# Nanobody design against a Sulfurospirillum DUF309 domain-containing protein

Target sequence: MKKNIEEFSTLLVKDEFVEAHEVLEDLWREWKNTPIKRDESFILKGLINGATALALDKLKREEASKQVWATFLKYEPLIETITSQYTPLYKKAQKLLHVKVANTKIKS

Starting nanobody, numbered sequentially along the chain: EVQLVESGGGLVQAGGSLRLSCAASGSIAGFEIVGWYRQAPGKQRVVVASILNDGSTKYSNSVKGRFTISRDNAKNTVYLQMNSLKPEDTAVYYCWLFSSREGAYWGQGTQVTVSS

A model of the two together, with the target as the first chain:
Amino acid sequence: MKKNIEEFSTLLVKDEFVEAHEVLEDLWREWKNTPIKRDESFILKGLINGATALALDKLKREEASKQVWATFLKYEPLIETITSQYTPLYKKAQKLLHVKVANTKIKS
Amino acid sequence: EVQLVESGGGLVQAGGSLRLSCAASGSIAGFEIVGWYRQAPGKQRVVVASILNDGSTKYSNSVKGRFTISRDNAKNTVYLQMNSLKPEDTAVYYCWLFSSREGAYWGQGTQVTVSS
Repeated sequence: MKKNIEEFSTLLVKDEFVEAHEVLEDLWREWKNTPIKRDESFILKGLINGATALALDKLKREEASKQVWATFLKYEPLIETITSQYTPLYKKAQKLLHVKVANTKIKS
Repeated sequence: EVQLVESGGGLVQAGGSLRLSCAASGSIAGFEIVGWYRQAPGKQRVVVASILNDGSTKYSNSVKGRFTISRDNAKNTVYLQMNSLKPEDTAVYYCWLFSSREGAYWGQGTQVTVSS
């Protein structure tokens, strides 16, 4: 669990956004079906969509990229409101997504 | 589908009080997390306060003791009582609701300006 979330940020630093999406996808599927992890799974859903938005931007899929980024923004507040042992890792990933998006057409 | 409208913002002198309201177009009883967030000029949106279904609350360190979040499920309204306001509280304030079944919703925001 911890290693997948750490690897997500490592992949973001390298601009490997498709790989970043994939590294969290299995964890997200597990957590969404685990009652005590279900709310926290939406943090992963947000992060995955953030990485996908950056991947779509590199592919010049501007409208799809913006729609997927909006999904990250929708669930982003959970990082500060859900108590989790992974909160520091979520905050690191959140900051990286915002740094990367600043250099794209996704920002209006 | 839930629409959220904030109200109660405005201009106030330091030391003053404001009460923000967030009126929902539908029931809020099913939302597990309800919160207020704020965005100061040039900054990212940050949490101010949240309240869970069980009534437990959390506050950012900058507002503890001064702000109180509450929810009235019967009126489908969320409140933020802001006392002892400071210039650094100047921001656009947003309400936000989350449910694993309904998803999440942002309000449009209300401006709060605190003059010295």

All structures and effects on binding described here came from computation, not from experiment.

## 1. E32L, S50N and F98V

With E32L, S50N and F98V, the candidate ranked far worse than the starting design, and the model could not place it reliably. The binder's Phe98, in CDR3, had rested against target Asp39, Phe42, Tyr75 and Leu78. Valine probably covered too little of this largely hydrophobic patch, though the CDR1 and CDR2 mutations may also have contributed.

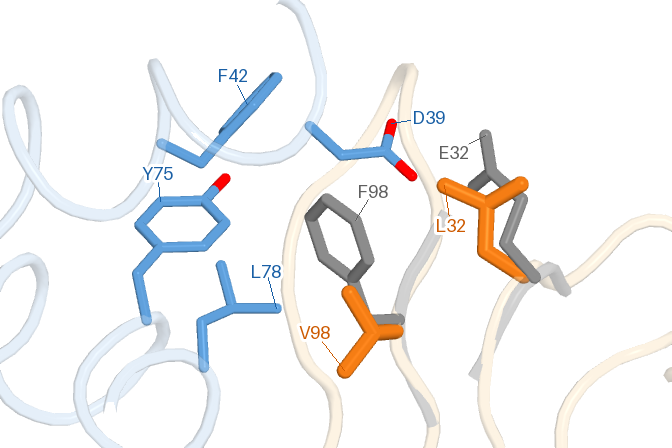
F98V and E32L on the earlier pose near target Asp39, Phe42, Tyr75 and Leu78, with old side chains gray, new ones orange and target residues blue. In every panel, a dashed line is a polar contact in that particular model; the text counts only contacts that most of the models share.

## 2. E32K, I33T and G103L

Predicted binding was far weaker with E32K, I33T and G103L. Lysine might have complemented target Asp39, where the binder's Glu32 had faced a like charge, but no dependable pose emerged. The binder's Ile33 and Gly103 had only grazed the target, so the old contacts explained little.

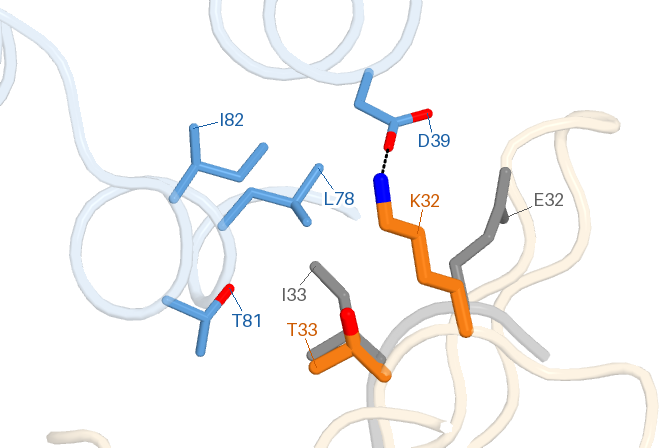
I33T and E32K near target Asp39, Leu78, Thr81 and Ile82.

## 3. E32D and G103D

The candidate carrying E32D and G103D ranked better and became the running best. In CDR3, glycine had merely brushed target Tyr75, whereas Asp103 packed against it, hydrogen-bonded to it and formed a salt bridge with target Lys74. The binder's Asp32 still faced a like charge, so position 103 seemed the likelier source of the gain, although neither mutation was tested alone.

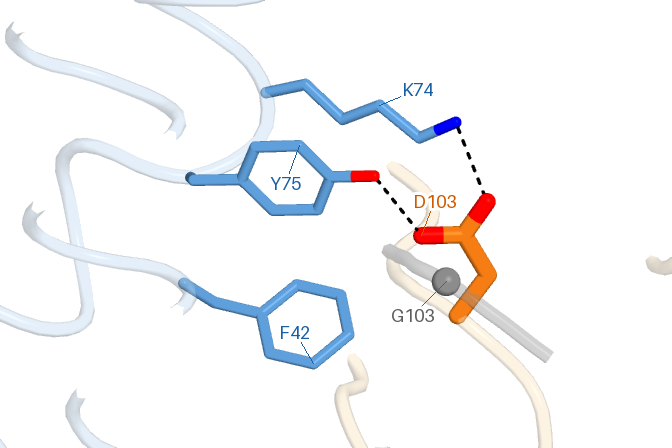
G103D beside target Phe42, Lys74 and Tyr75.

## 4. F98V

F98V alone made the nanobody far less likely to bind, by the model. The ring had lain against target Asp39, Phe42 and Leu78, and without it the pose became uncertain. A short, branched side chain presumably could not span that surface, despite being hydrophobic.

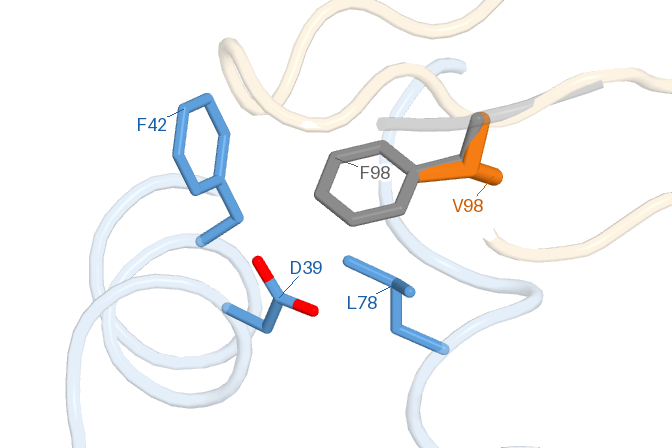
F98V on the earlier pose, with target Asp39, Phe42 and Leu78.

## 5. F98R and D103N

Together, F98R and D103N ranked far worse and yielded no trustworthy pose. Arginine would bring charge to the greasy patch around target Phe42 and Leu78, while asparagine lacks the charge to form a salt bridge with target Lys74. Either could have been costly.

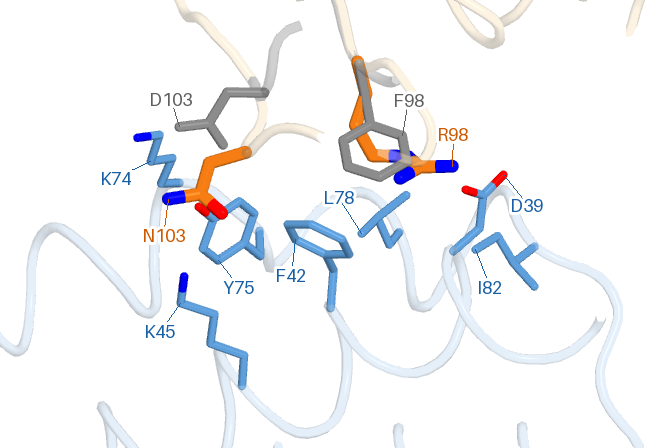
D103N and F98R on the earlier pose, near target Phe42, Lys74, Tyr75 and Leu78.

## 6. I33S, S50N and W96G

I33S, S50N and W96G left predicted binding far weaker, with the binder's placement unresolved. Its Trp96, in CDR3, had hydrogen-bonded to the backbone of target Lys74 and packed against target Pro77 and Leu78. Glycine could do neither job, and serine at 33 probably gave up packing with target Thr81 too.

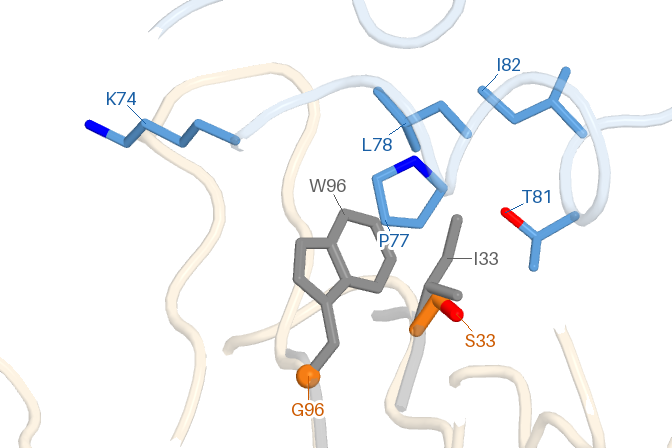
W96G and I33S on the earlier pose, near target Lys74, Pro77, Leu78 and Thr81.

## 7. S100L

The single mutation S100L ranked far worse. The binder's Ser100, in CDR3, had nestled against target Arg38 and Phe42 and hydrogen-bonded to target Asp39. The leucine candidate had no reliable pose, possibly because the site had little room for a larger side chain.

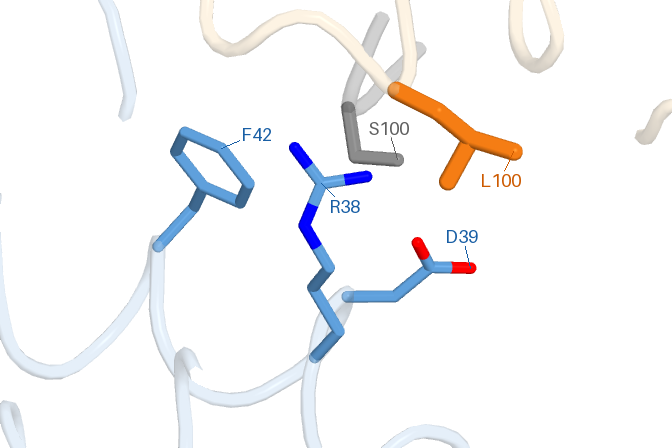
S100L beside target Arg38, Asp39 and Phe42.

## 8. W96R, D103F and A104Y

By the model, binding was far less likely after W96R, D103F and A104Y. The candidate gave up the indole and the carboxylate that had engaged target Lys74, and added bulk where the binder's Ala104 had fitted against target Lys74 and Tyr75. No credible pose remained to separate these effects.

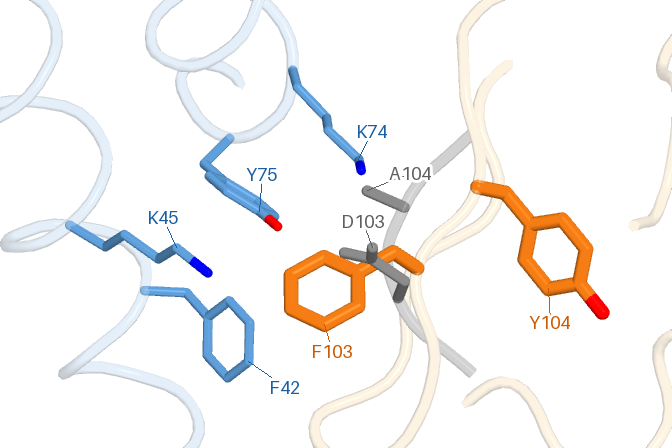
D103F and A104Y on the earlier pose, near target Phe42, Lys74 and Tyr75.

## 9. S50G, W96F and F98L

The combination of S50G, W96F and F98L ranked far worse and could not be placed with confidence. Both CDR3 positions stayed hydrophobic, but phenylalanine lacks tryptophan's NH for bonding to the target backbone, and leucine offers no flat ring. Hydrophobicity alone was apparently insufficient.

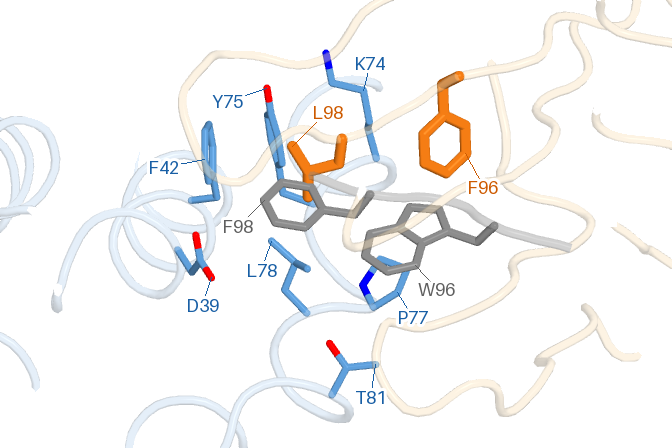
F98L and W96F near target Phe42, Lys74, Pro77 and Leu78.

## 10. N53S

Predicted binding was stronger with N53S, and this candidate became the running best. The binder's Asn53, in CDR2, had made no consistent contact, and serine only skimmed target Asp39. Its neighbour Leu52 now packed against target Thr81, suggesting an indirect benefit from how the loop settled.

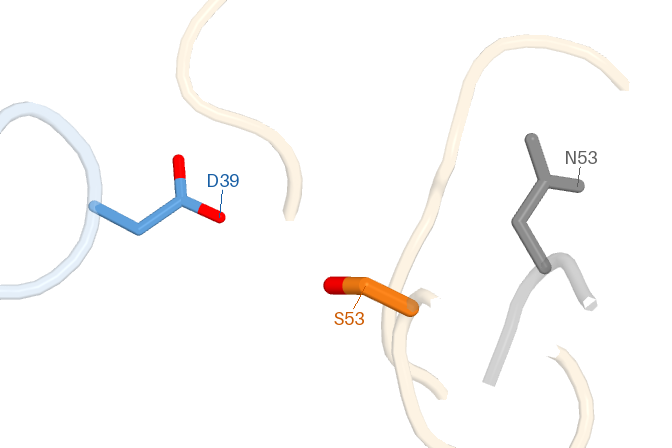
N53S near target Asp39, with the old binder laid onto the new pose.

## 11. D32Q, S53N and D103G

D32Q, combined with the reversions S53N and D103G, ranked far worse. Glycine lost the salt bridge to target Lys74 and the hydrogen bond to target Tyr75, while the binder's Gln32 hardly reached target Asp39. The binder's Leu52 and Ser100 also stopped packing against target Thr81 and Phe42, respectively. New contact between its Phe98 and target Tyr75 evidently did not compensate.

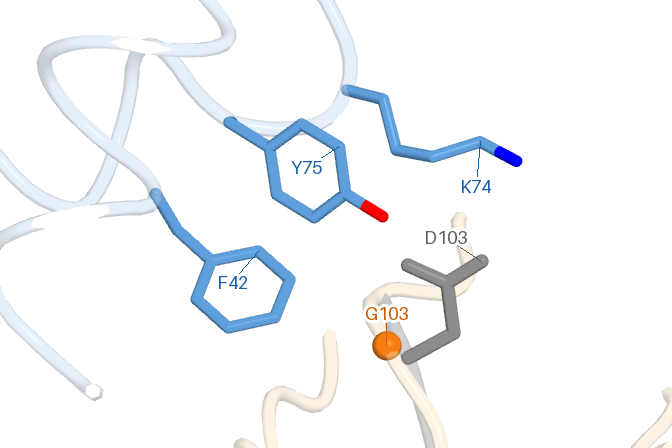
D103G beside target Phe42, Lys74 and Tyr75.

## 12. F98I and A104P

With F98I and A104P, predicted binding was far weaker and the pose was in doubt. Isoleucine removed the ring that had met target Phe42 and Leu78. Proline, which restricts the backbone, may also have distorted CDR3 beside target Lys74 and Tyr75.

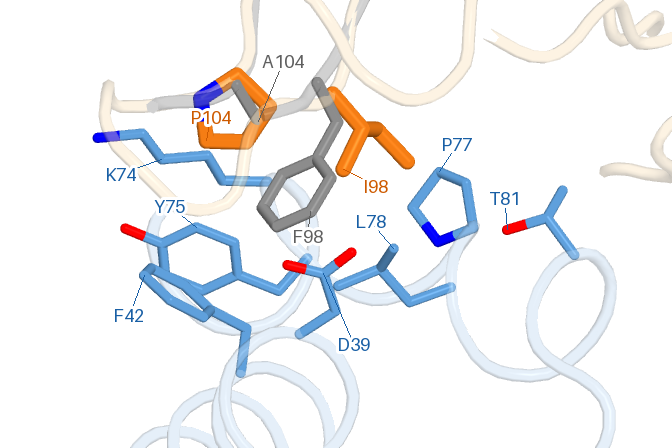
F98I and A104P on the earlier pose, near target Phe42, Lys74, Tyr75 and Leu78.

## 13. I33Q and W96Y

The I33Q and W96Y candidate ranked far worse. The binder's Gln33 traded packing against target Thr81 for a hydrogen bond. Its Tyr96 made only glancing contact with target Pro77 and Thr81, losing tryptophan's packing and backbone bond. In the framework, Val47 and Trp106 gained packing, but Trp106 lost its bond to the backbone of target Leu73. Tyrosine seemed a poor substitute for the indole, although the mutations were not separated.

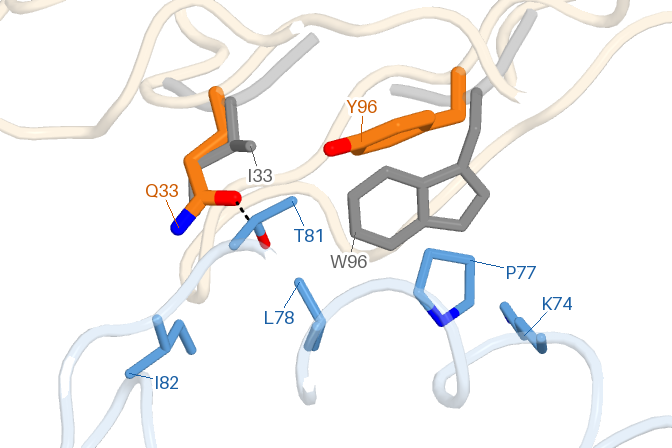
W96Y and I33Q near target Lys74, Pro77, Leu78 and Thr81.

## 14. L52Q

L52Q made binding less likely, by the model. The CDR2 leucine had packed against target Thr81, which glutamine scarcely reached. A nonpolar side chain probably suited that threonine's methyl group better than an amide did.

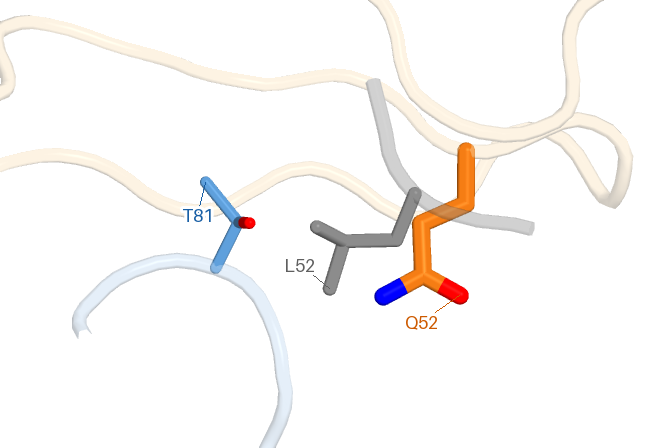
L52Q beside target Thr81.

## 15. D32N, V34I and S100A

D32N, V34I and S100A together ranked better, giving a new running best. The binder's Asp32 had by then had no stable contact, whereas neutral Asn32 hydrogen-bonded to target Asp39. Its Ala100 kept serine's packing against target Arg38 and Phe42, and position 34 stayed out of regular contact. The new bond was a plausible cause, but no mutation was isolated.

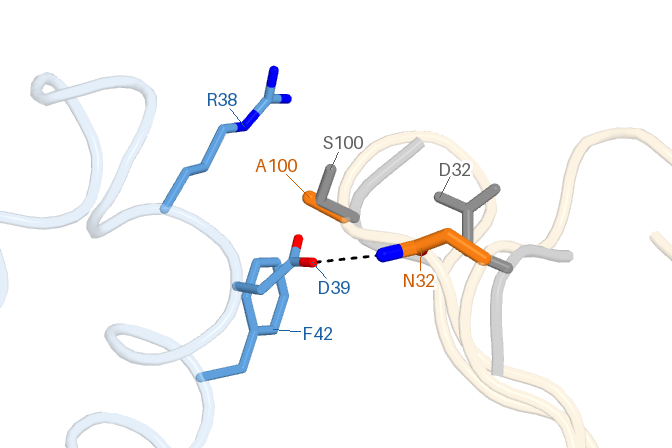
S100A and D32N near target Arg38, Asp39 and Phe42.

## 16. R101Q and A104W

Predicted binding became far weaker with R101Q and A104W, and no convincing pose was found. The binder's Arg101 had only brushed target Arg38, but its Ala104 had sat against target Lys74. Crowding by tryptophan there was one possible explanation.

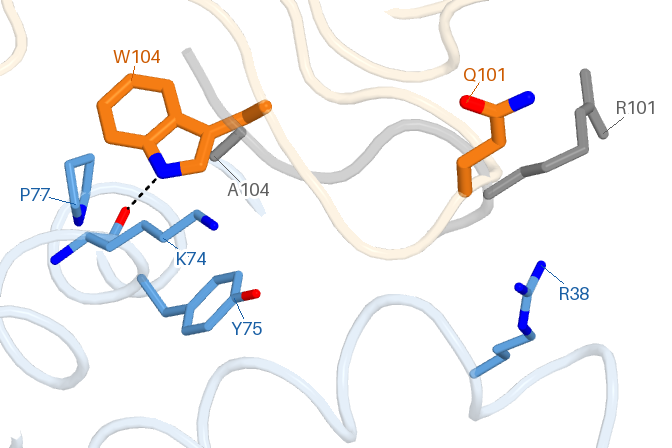
A104W and R101Q near target Arg38, Lys74, Tyr75 and Pro77.

## 17. F98W and D103H

The pair F98W and D103H ranked far worse, leaving the pose unsettled. Tryptophan kept position 98 aromatic but may have been too large for the site among target Asp39, Phe42, Tyr75 and Leu78. Histidine also removed the negative charge that had paired with target Lys74.

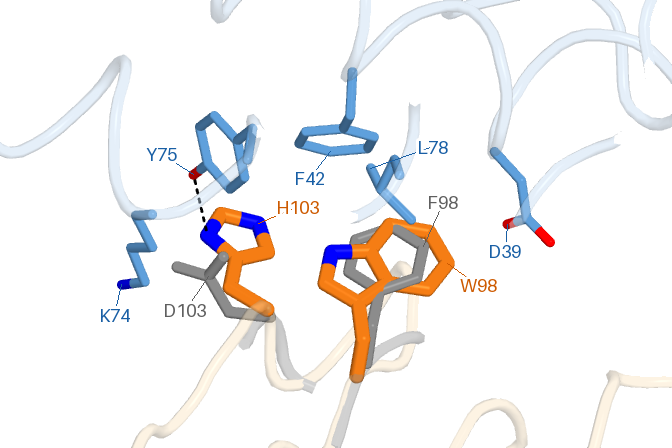
F98W and D103H near target Phe42, Lys74, Tyr75 and Leu78.

## 18. N32Y and R101G

A candidate with N32Y and R101G was far less likely to bind, by the model, and had no well-defined pose. A bulky ring replaced the amide that had bonded to target Asp39. Although the binder's Arg101 had made little contact, glycine may have loosened CDR3.

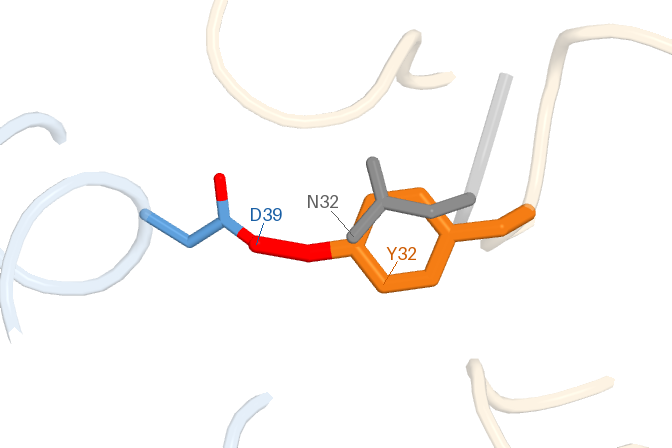
N32Y beside target Asp39.

## 19. I33V, S50G and F98D

I33V, S50G and F98D ranked far worse, with no reliable placement. Aspartate would put negative charge near target Asp39 and against hydrophobic target Phe42 and Leu78. The other mutations shortened binder side chains that had packed against target Thr81 and, for Ile33, target Ile82.

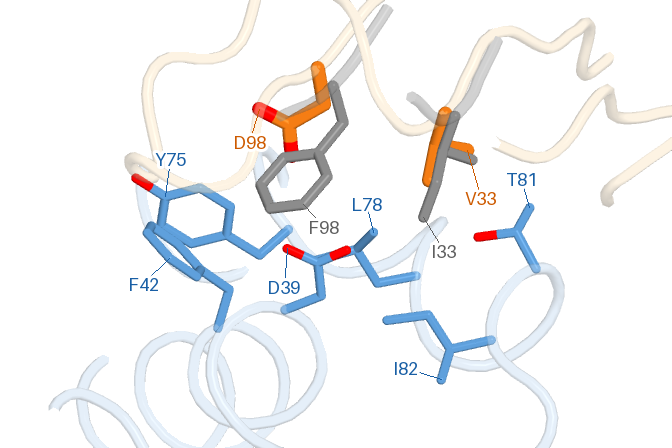
F98D and I33V on the earlier pose, near target Asp39, Phe42, Leu78 and Thr81.

## Final design and the target's preferences

Candidate 15 was the best overall, ranking far better than the start with a confidently predicted interface. It carried E32N (by way of aspartate), V34I, N53S, S100A and G103D.

Final sequence: EVQLVESGGGLVQAGGSLRLSCAASGSIAGFNIIGWYRQAPGKQRVVVASILSDGSTKYSNSVKGRFTISRDNAKNTVYLQMNSLKPEDTAVYYCWLFSAREDAYWGQGTQVTVSS

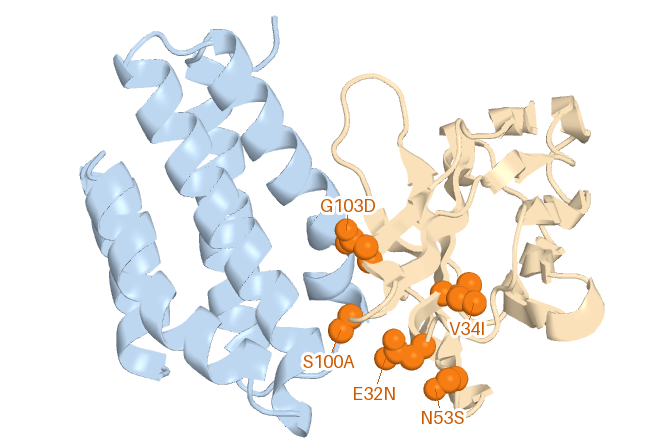
The final complex, with the target pale blue, the binder pale orange and side chains that differ from the start as orange spheres.

The predictions favored a CDR3 fitted closely to the target's helices. Binder Phe98 covered target Asp39, Phe42, Tyr75 and Leu78, binder Trp96 supplied packing and a bond to the backbone of target Lys74, and binder Asp103 engaged target Lys74 and Tyr75. Every candidate that replaced one of these ranked far worse, though only F98V was tested alone.

Around that core, the model preferred small side chains at binder positions 100 and 104, a neutral hydrogen-bonding asparagine at 32, serine at 53, and nonpolar Ile33 and Leu52 near target Thr81. The framework contributed too, with binder Arg45 forming a salt bridge to target Glu76 and binder Val47 lying against target Pro77, Glu80 and Thr81. The predictions argued against exchanging either core aromatic, removing the charge at 103, adding bulk at 100 or 104, or putting glutamine at 52.